# Designing a minibinder for bacterial glutaredoxin

The target is a bacterial glutaredoxin, a small thiol-disulfide redox protein. The site is one face of a helix and the loops around it.

Target sequence: MSQSPAITVYTTNACPYCVRAKALLEARGIAYEEVNLGRDPETRLELSQRTGMMTFPQILVGDTVVGGFDELAAADRSGRLSEIIAA

Starting binder, 74 residues: SPALRRSARELLKVLRNLEGDKHYGALARMARMKVERAIASGDEARIRRVVDDMWRWAYDVLDPEEVERLANMP

Co-folded model of the target and the binder:
């Protein structure tokens, strides 16, 4: 049996959109892992090369990039977030 | 718009000067390419969003004094 992939939220310090993304997931009862990169340029580069994103948060389901806060909020409003979790 | 074009030009100058940085150079190159691709698209809404995002990135990784210094280099 396969398990649903984990949701990962990559964050930085002093990141208001990161706070809002986590709050949204918590309000929906959605489990996620937070990985805080701070200002570390090497770790940021590695992530950006994988995701194509340079700003934070970066929200992934397994290896699939969902996007940042705007994309998460849009998925929540449309009901797509519920579908992603149920999948 | 003339203001967006001026902002994009200033941002590109900061990014090009940052490309030589030992720590942020590769990220600065990625940011520059995103801005140039947006400009090439001719889509003002896309250009505005990318320019705003990459200014946010620049201020996330640099102190404001450093951004101003890079913007004022020749």
């Amino acid at each position: 049996m396969s398990q649903s992939p984990a949701i990962t939220v990559y964050t930085t310090n002093a990141c208001p959109y990161c706070v809002r993304a986590k709050a949204l997931l918590e309000a929906r009862g959605i489990a996620y892992e937070e990985v805080n990169l701070g200002r570390d340029p090497e770790t940021r580069l590695e992530l950006s090369q994988r995701t194509g994103m340079m700003t934070f948060p970066q929200i992934l389901v397994g290896d699939t990039v969902v996007g940042g806060f705007d994309e998460l909020a849009a998925a929540d409003r449309s009901g797509r977030l519920s579908e992603i979790i149920a999948a | 718009s003339p203001a967006l074009r001026r902002s994009a030009r200033e941002l590109l100058k900061v990014l090009r000067n940052l490309e030589g940085d030992k720590h942020y150079g590769a990220l600065a190159r990625m940011a520059r390419m995103k801005v140039e691709r947006a400009i090439a698209s001719g889509d003002e809404a896309r250009i505005r969003r990318v320019v705003d995002d990459m200014w946010r990135w620049a201020y996330d990784v640099l102190d404001p004094e450093e951004v101003e210094r890079l913007a004022n280099m020749p």

Binder helix 2 lies along target Pro41, Arg44, Leu45 and Ser48, while helix 3 reaches target Arg39 and Thr55. Both helices touch target Met54. All structures and effects described here come from computation, not experiment. Every mutation is in the binder, and each variant is compared with the parent, the best design so far. Residues belong to the binder unless marked as the target's.

1. Were the binder to take on methionine 33 to glutamate, arginine 56 to glutamate and tryptophan 57 to methionine, the predicted result would be essentially no change in binding. Position 33 has no stable contact, and positions 56 and 57 still rest on target Thr55 and Met54, respectively. The parent stays.

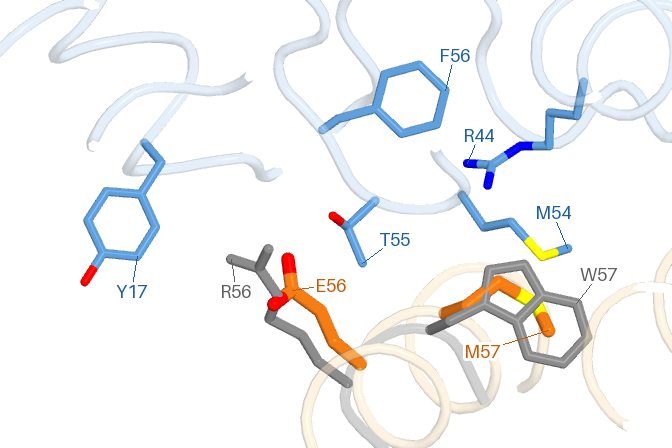
Arginine 56 to glutamate and tryptophan 57 to methionine near target Met54 and Thr55, with old side chains gray, new ones orange and target residues blue. Throughout, dashed lines are the polar contacts of just the one model drawn; the discussion ignores those that don't recur across predictions.

2. The likely effect of histidine 23 to arginine, methionine 30 to arginine and tryptophan 57 to methionine is that predicted binding gets much weaker. The variant cannot be placed reliably and is dropped. Met30 lies against target Ser48 and Met54 in the parent, a partly nonpolar patch that may resist a charge.

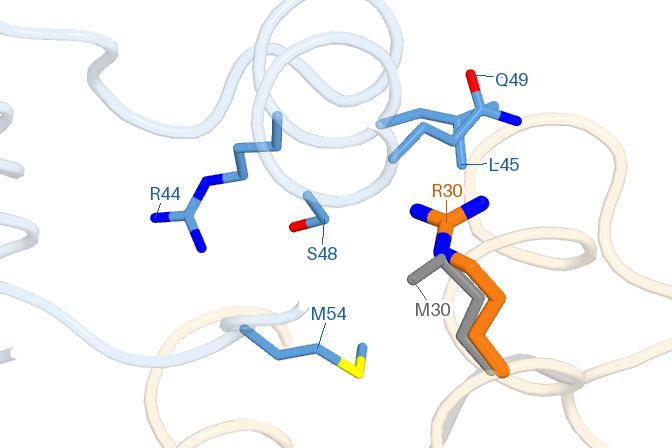
Methionine 30 to arginine, overlaid on the parent's pose, near target Leu45, Ser48 and Met54.

3. With histidine 23 to arginine, methionine 33 to glutamate and methionine 54 to alanine in place, predicted binding falls. In the parent, which stays, His23 touches target Pro41 and binder Met54 touches target Met54. No dependable pose emerges to explain the loss.

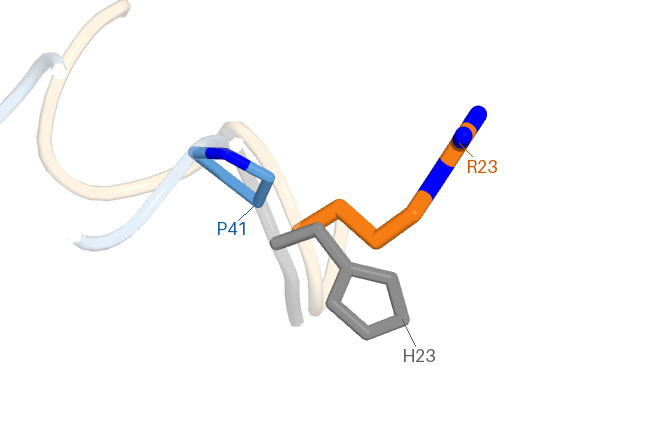
Histidine 23 to arginine beside target Pro41.

4. When histidine 23 to arginine, methionine 30 to tyrosine and tryptophan 57 to methionine are applied, modelled binding should strengthen. Tyr30 keeps methionine's contacts and adds target Leu45 and Gln49. Asp60 gains a hydrogen bond to target Thr12, though Tyr24 loses its bond to the target Arg39 backbone. Only position 30 differs from variant 2, so tyrosine suits it far better than arginine, perhaps because the ring covers the patch without burying a charge. This becomes the parent.

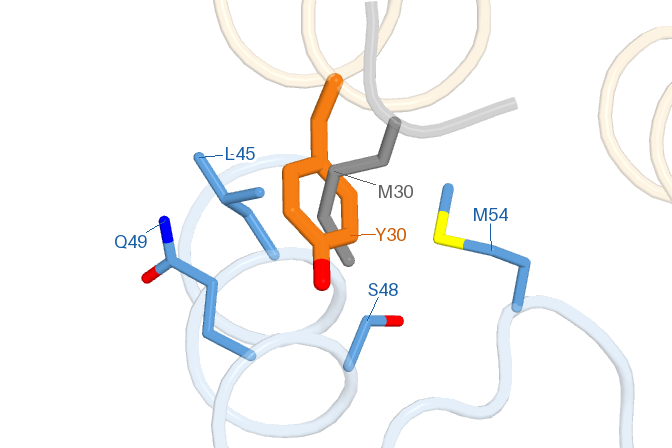
Methionine 30 to tyrosine among target Leu45, Ser48, Gln49 and Met54.

5. Were the binder to take on aspartate 53 to proline and arginine 56 to lysine, the result would be a large loss of predicted binding. Pro53 still touches target Thr55, but Lys56 gives up arginine's contact there and its hydrogen bond to the target Phe56 backbone. Lys34 also loses its bond to target Gly52. Proline, lacking a backbone NH, may distort helix 3. Neither mutation is kept.

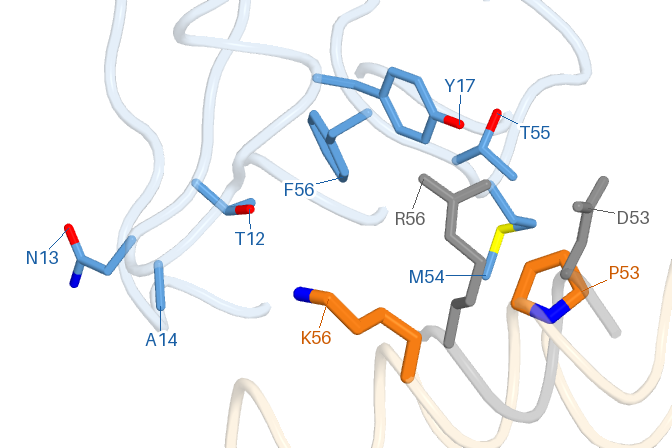
Arginine 56 to lysine and aspartate 53 to proline near target Thr12, Thr55 and Phe56.

6. The likely effect of proline 2 to methionine, arginine 23 to histidine, tyrosine 30 to methionine and methionine 57 to tryptophan is that computed binding gets neither stronger nor weaker. Position 30 releases target Leu45 and Gln49, while Ala26 and Ala31 regain contacts that may compensate. Since this reverses variant 4 alongside one distant mutation, it casts some doubt on that gain. The parent stays.

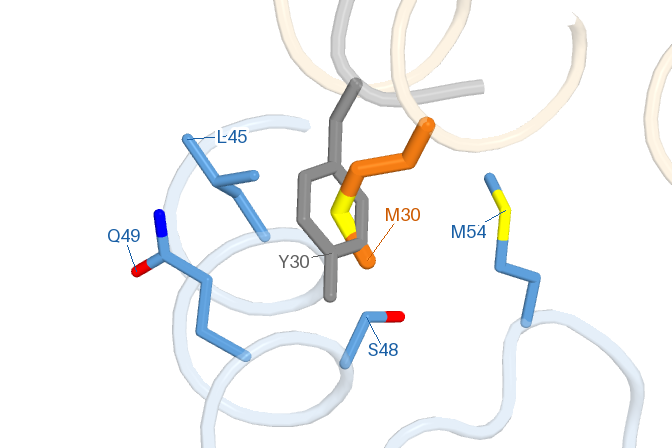
Tyrosine 30 to methionine among target Leu45, Ser48, Gln49 and Met54.

7. With glutamate 10 to leucine, tyrosine 24 to phenylalanine and methionine 54 to alanine in place, predicted binding rises. Phe24 still lies on target Pro41, so the hydroxyl seems dispensable, and Ala54 still meets target Met54. Leu10 is off the interface. Leu27 loses target Met54, but Tyr30 gains a hydrogen bond to the target Ser48 backbone, which may help. All three mutations carry forward, their separate shares unknown.

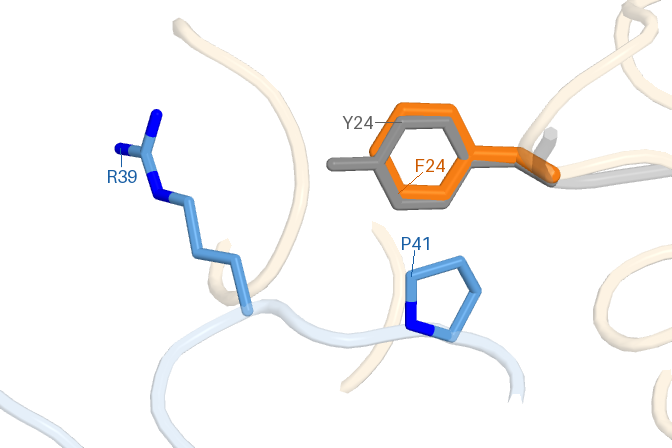
Tyrosine 24 to phenylalanine beside target Arg39 and Pro41.

8. When arginine 23 to isoleucine, tyrosine 30 to leucine, aspartate 53 to asparagine and aspartate 60 to proline are applied, modelled binding should weaken sharply. The variant has no trustworthy pose and is discarded. Plausible causes include removing Tyr30's hydrogen bond and Asp60's salt bridge to target Arg44, and putting proline in a helix.

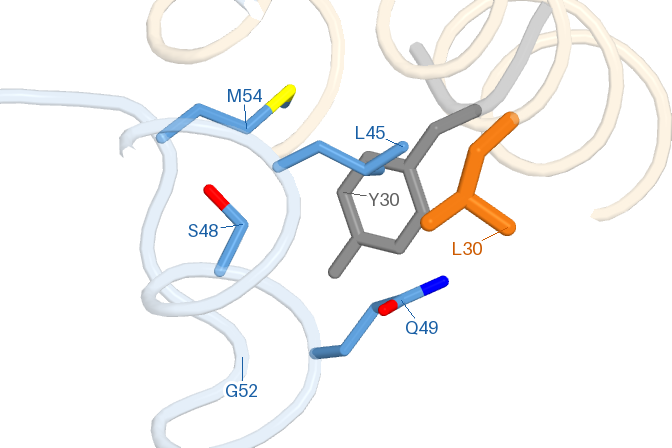
Tyrosine 30 to leucine, overlaid on the parent's pose, near target Leu45, Ser48 and Gln49.

9. Were the binder to take on phenylalanine 24 to tyrosine, alanine 26 to isoleucine, methionine 57 to leucine and leucine 62 to serine, a large loss of binding would be expected. Ile26 reaches target Pro41, Glu42 and Leu45, but Val61 leaves target Arg44 and Asp63 loses its salt bridge to target Arg39. Added bulk on helix 2 may lever those residues away. The parent stays.

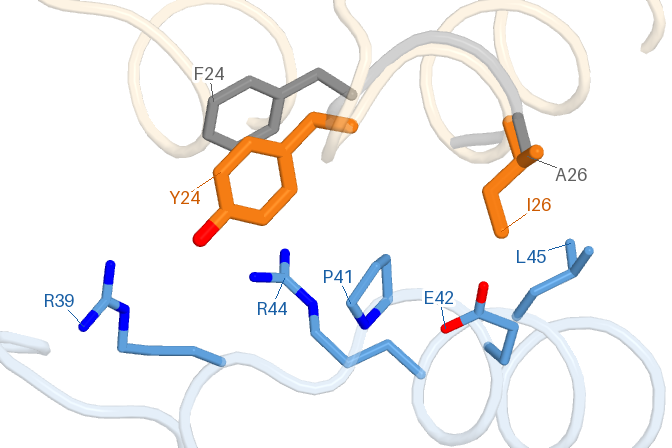
Phenylalanine 24 to tyrosine and alanine 26 to isoleucine near target Pro41, Glu42 and Leu45, with the parent overlaid on the new pose.

10. The likely effect of aspartate 43 to serine and arginine 56 to glutamate is that predicted binding gets stronger. Ser43 sits in a loop off the interface, and Glu56 touches target Thr55 as arginine does. The contacts do not explain the gain, and Glu56 also appears in the neutral variant 1. Both mutations join the parent.

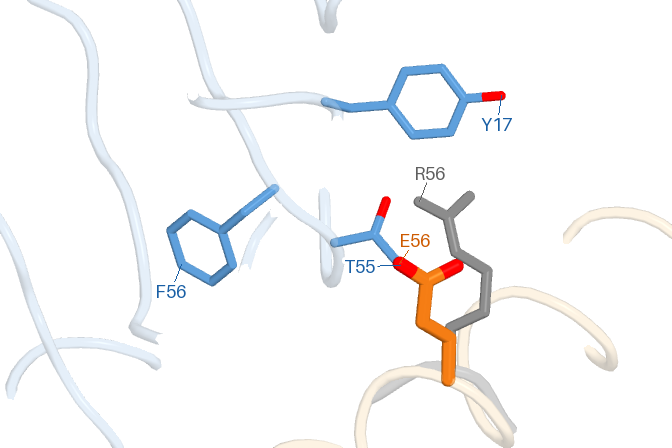
Arginine 56 to glutamate near target Tyr17, Thr55 and Phe56.

11. With leucine 27 to phenylalanine, valine 50 to lysine and methionine 57 to tryptophan in place, predicted binding falls steeply. No reliable pose is found, and the parent stays. Leu27 fits among target Pro41, Arg44 and Leu45, where a ring may be too bulky, and Lys50 could bring a charge near nonpolar target Met54.

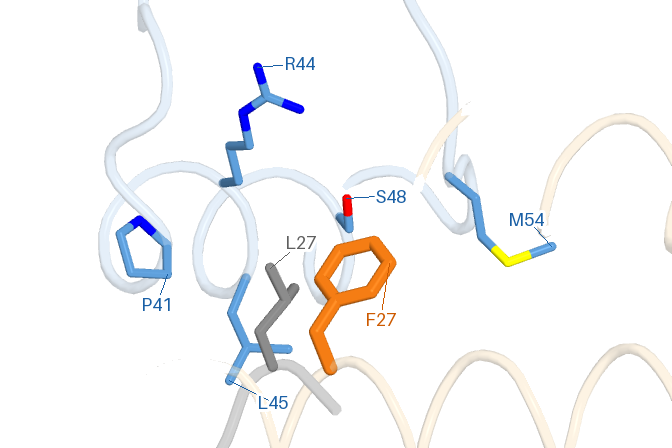
Leucine 27 to phenylalanine among target Pro41, Arg44 and Leu45.

12. When proline 2 to methionine, glycine 20 to lysine, isoleucine 47 to threonine and alanine 58 to leucine are applied, modelled binding should strengthen. None of these positions steadily touches the target, and Arg49 loses a salt bridge to target Glu71, so contacts offer no explanation. Replacing proline and glycine might stabilize helix 1. All four carry forward.

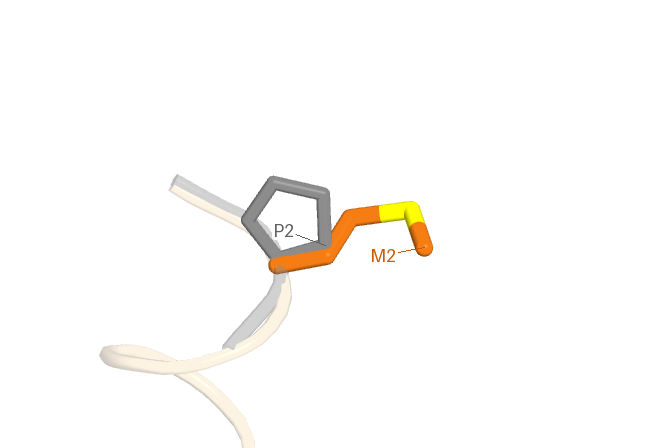
Proline 2 to methionine, with no target residue near enough to draw.

13. Were the binder to take on aspartate 53 to threonine, glutamate 56 to proline and leucine 62 to proline, the predicted result would be a large loss of binding. Position 56 leaves target Thr55 and Asp60 leaves target Thr12. Target Arg39 trades its salt bridge with Asp63 for new contacts at positions 60 to 62. Proline may again disturb helix 3. The parent stays.

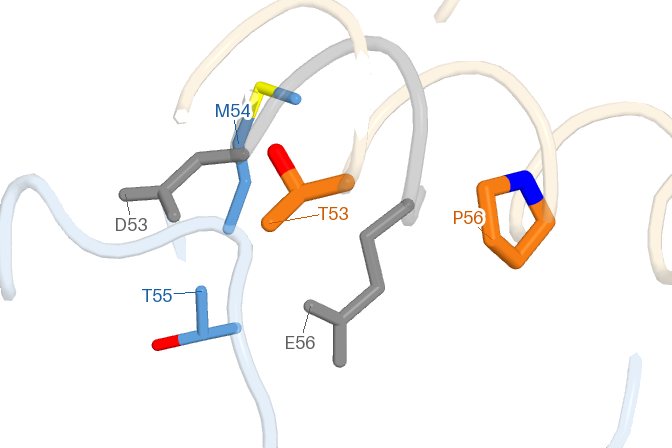
Aspartate 53 to threonine and glutamate 56 to proline near target Met54 and Thr55.

14. The likely effect of phenylalanine 24 to lysine and methionine 57 to alanine is that computed binding gets weaker. Lys24 still reaches target Pro41 and Ala57 meets target Met54, but Tyr30 loses that methionine. A flexible, charged chain probably covers proline less well than an aromatic ring. Neither mutation is kept.

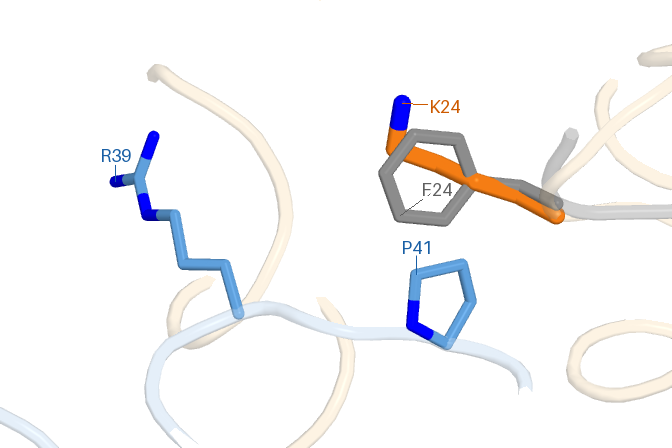
Phenylalanine 24 to lysine beside target Arg39 and Pro41.

15. With phenylalanine 24 to tryptophan, tyrosine 30 to methionine, alanine 54 to methionine and methionine 57 to tryptophan in place, predicted binding falls. Trp24 spreads onto target Arg39 and Arg44, but Met30 retains only target Ser48, without the hydrogen bond. Glu56 and Asp60 lose target Thr55 and Thr12, respectively, perhaps because the larger side chains shift helix 3. The parent stays.

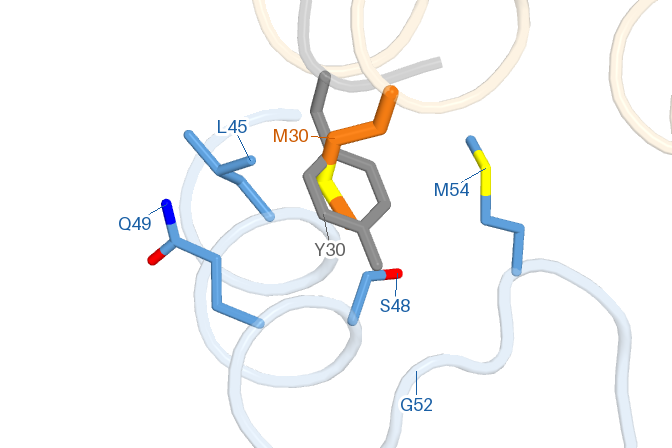
Tyrosine 30 to methionine near target Leu45, Ser48, Gln49 and Met54.

16. When tyrosine 30 to histidine, glutamate 56 to tryptophan and aspartate 60 to glutamate are applied, modelled binding should weaken. His30 hydrogen-bonds to target Ser48 but misses target Met54, while Trp56 stays on target Thr55. Glu60 keeps the salt bridge to target Arg44 yet loses target Thr12, suggesting that length matters as well as charge. The variant is dropped.

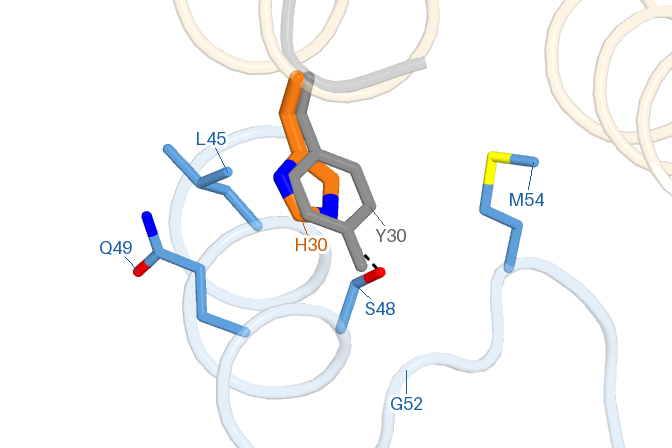
Tyrosine 30 to histidine near target Leu45, Ser48, Gln49 and Met54.

17. Were the binder to take on leucine 27 to histidine, leucine 62 to isoleucine and aspartate 63 to leucine, a large loss of binding would be expected. The pose is uncertain, but likely costs are a polar ring against target Pro41 and Leu45 and removal of the charge that pairs with target Arg39. The parent stays.

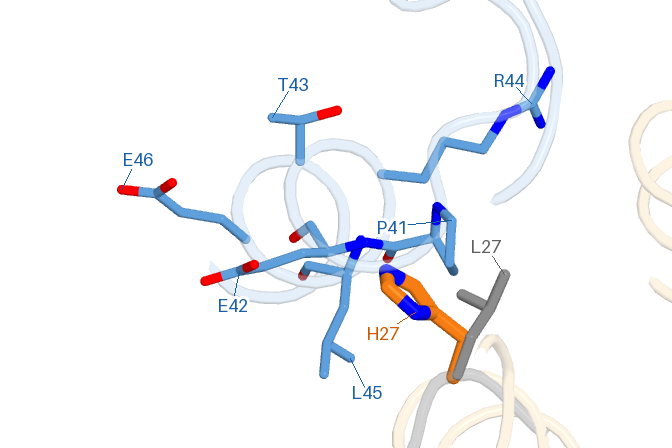
Leucine 27 to histidine, overlaid on the parent's pose, near target Pro41, Arg44 and Leu45.

18. The likely effect of phenylalanine 24 to valine, leucine 27 to phenylalanine and tyrosine 30 to tryptophan is that predicted binding gets much weaker. Val24 keeps target Pro41, but Phe27 moves from target Pro41 and Arg44 toward target Ser48. Trp30 lacks tyrosine's hydrogen bond, and Asp60 loses its backbone bond to target Arg39. The larger rings may displace helix 2. None is kept.

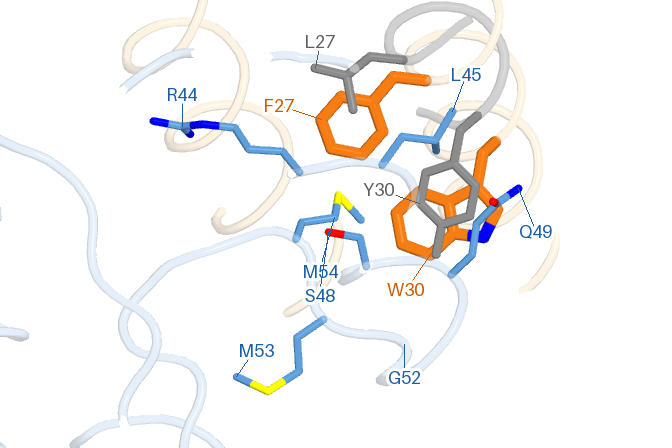
Tyrosine 30 to tryptophan and leucine 27 to phenylalanine near target Leu45, Ser48 and Met54.

19. With arginine 23 to methionine, phenylalanine 24 to alanine, glutamate 56 to aspartate and leucine 62 to glycine in place, predicted binding falls sharply. Met23 only grazes target Pro41, and Ala24 offers it less surface. Asp56 scarcely reaches target Thr55, Leu27 loses target Arg44, and Asp60 loses target Thr12. Shorter side chains seem to loosen the interface broadly. The parent stays.

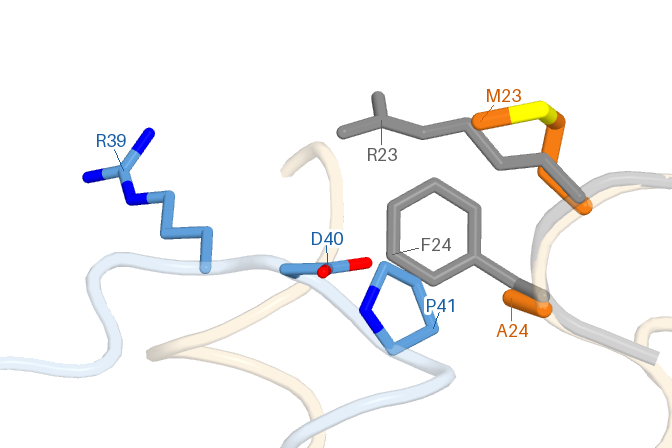
Phenylalanine 24 to alanine and arginine 23 to methionine near target Arg39, Asp40 and Pro41.

The best design is variant 12, which includes the mutations of variants 4, 7 and 10 and is predicted, with a confidently modelled interface, to bind far better than the start.

Final sequence: SMALRRSARLLLKVLRNLEKDKRFGALARYARMKVERAIASGSEARTRRVVDDAWEMLYDVLDPEEVERLANMP

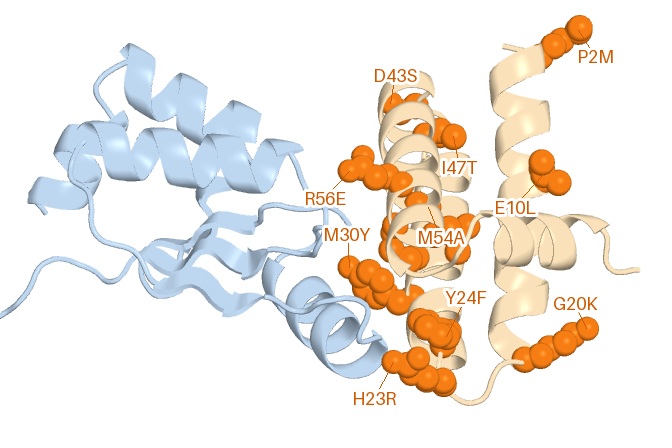
The final complex, with the target pale blue, the binder pale orange and side chains that differ from the start as orange spheres.

On helix 2, the predictions favor phenylalanine at 24 beside Arg23 over target Pro41, and leucine at 27 among target Pro41, Arg44 and Leu45. At 30 they favor tyrosine, which spans target Leu45 to Met54 and hydrogen-bonds to the target Ser48 backbone. Lys34 adds a bond to the target Gly52 backbone.

On helix 3 and the following loop, they favor aspartate at 60, which engages target Thr12, Arg39 and Arg44, with Val61 against target Arg44 and an acid at 63 for target Arg39. Alanine at 54 suffices against target Met54, while Asp53 and Glu56 cover target Thr55.

The predictions disfavor arginine at 30, rings at 27, small or charged residues at 24, proline in helix 3, and bulk that adds local contacts at the expense of those to target Thr12, Arg39 or Arg44. Because the mutations come in groups, most of these preferences remain inferences.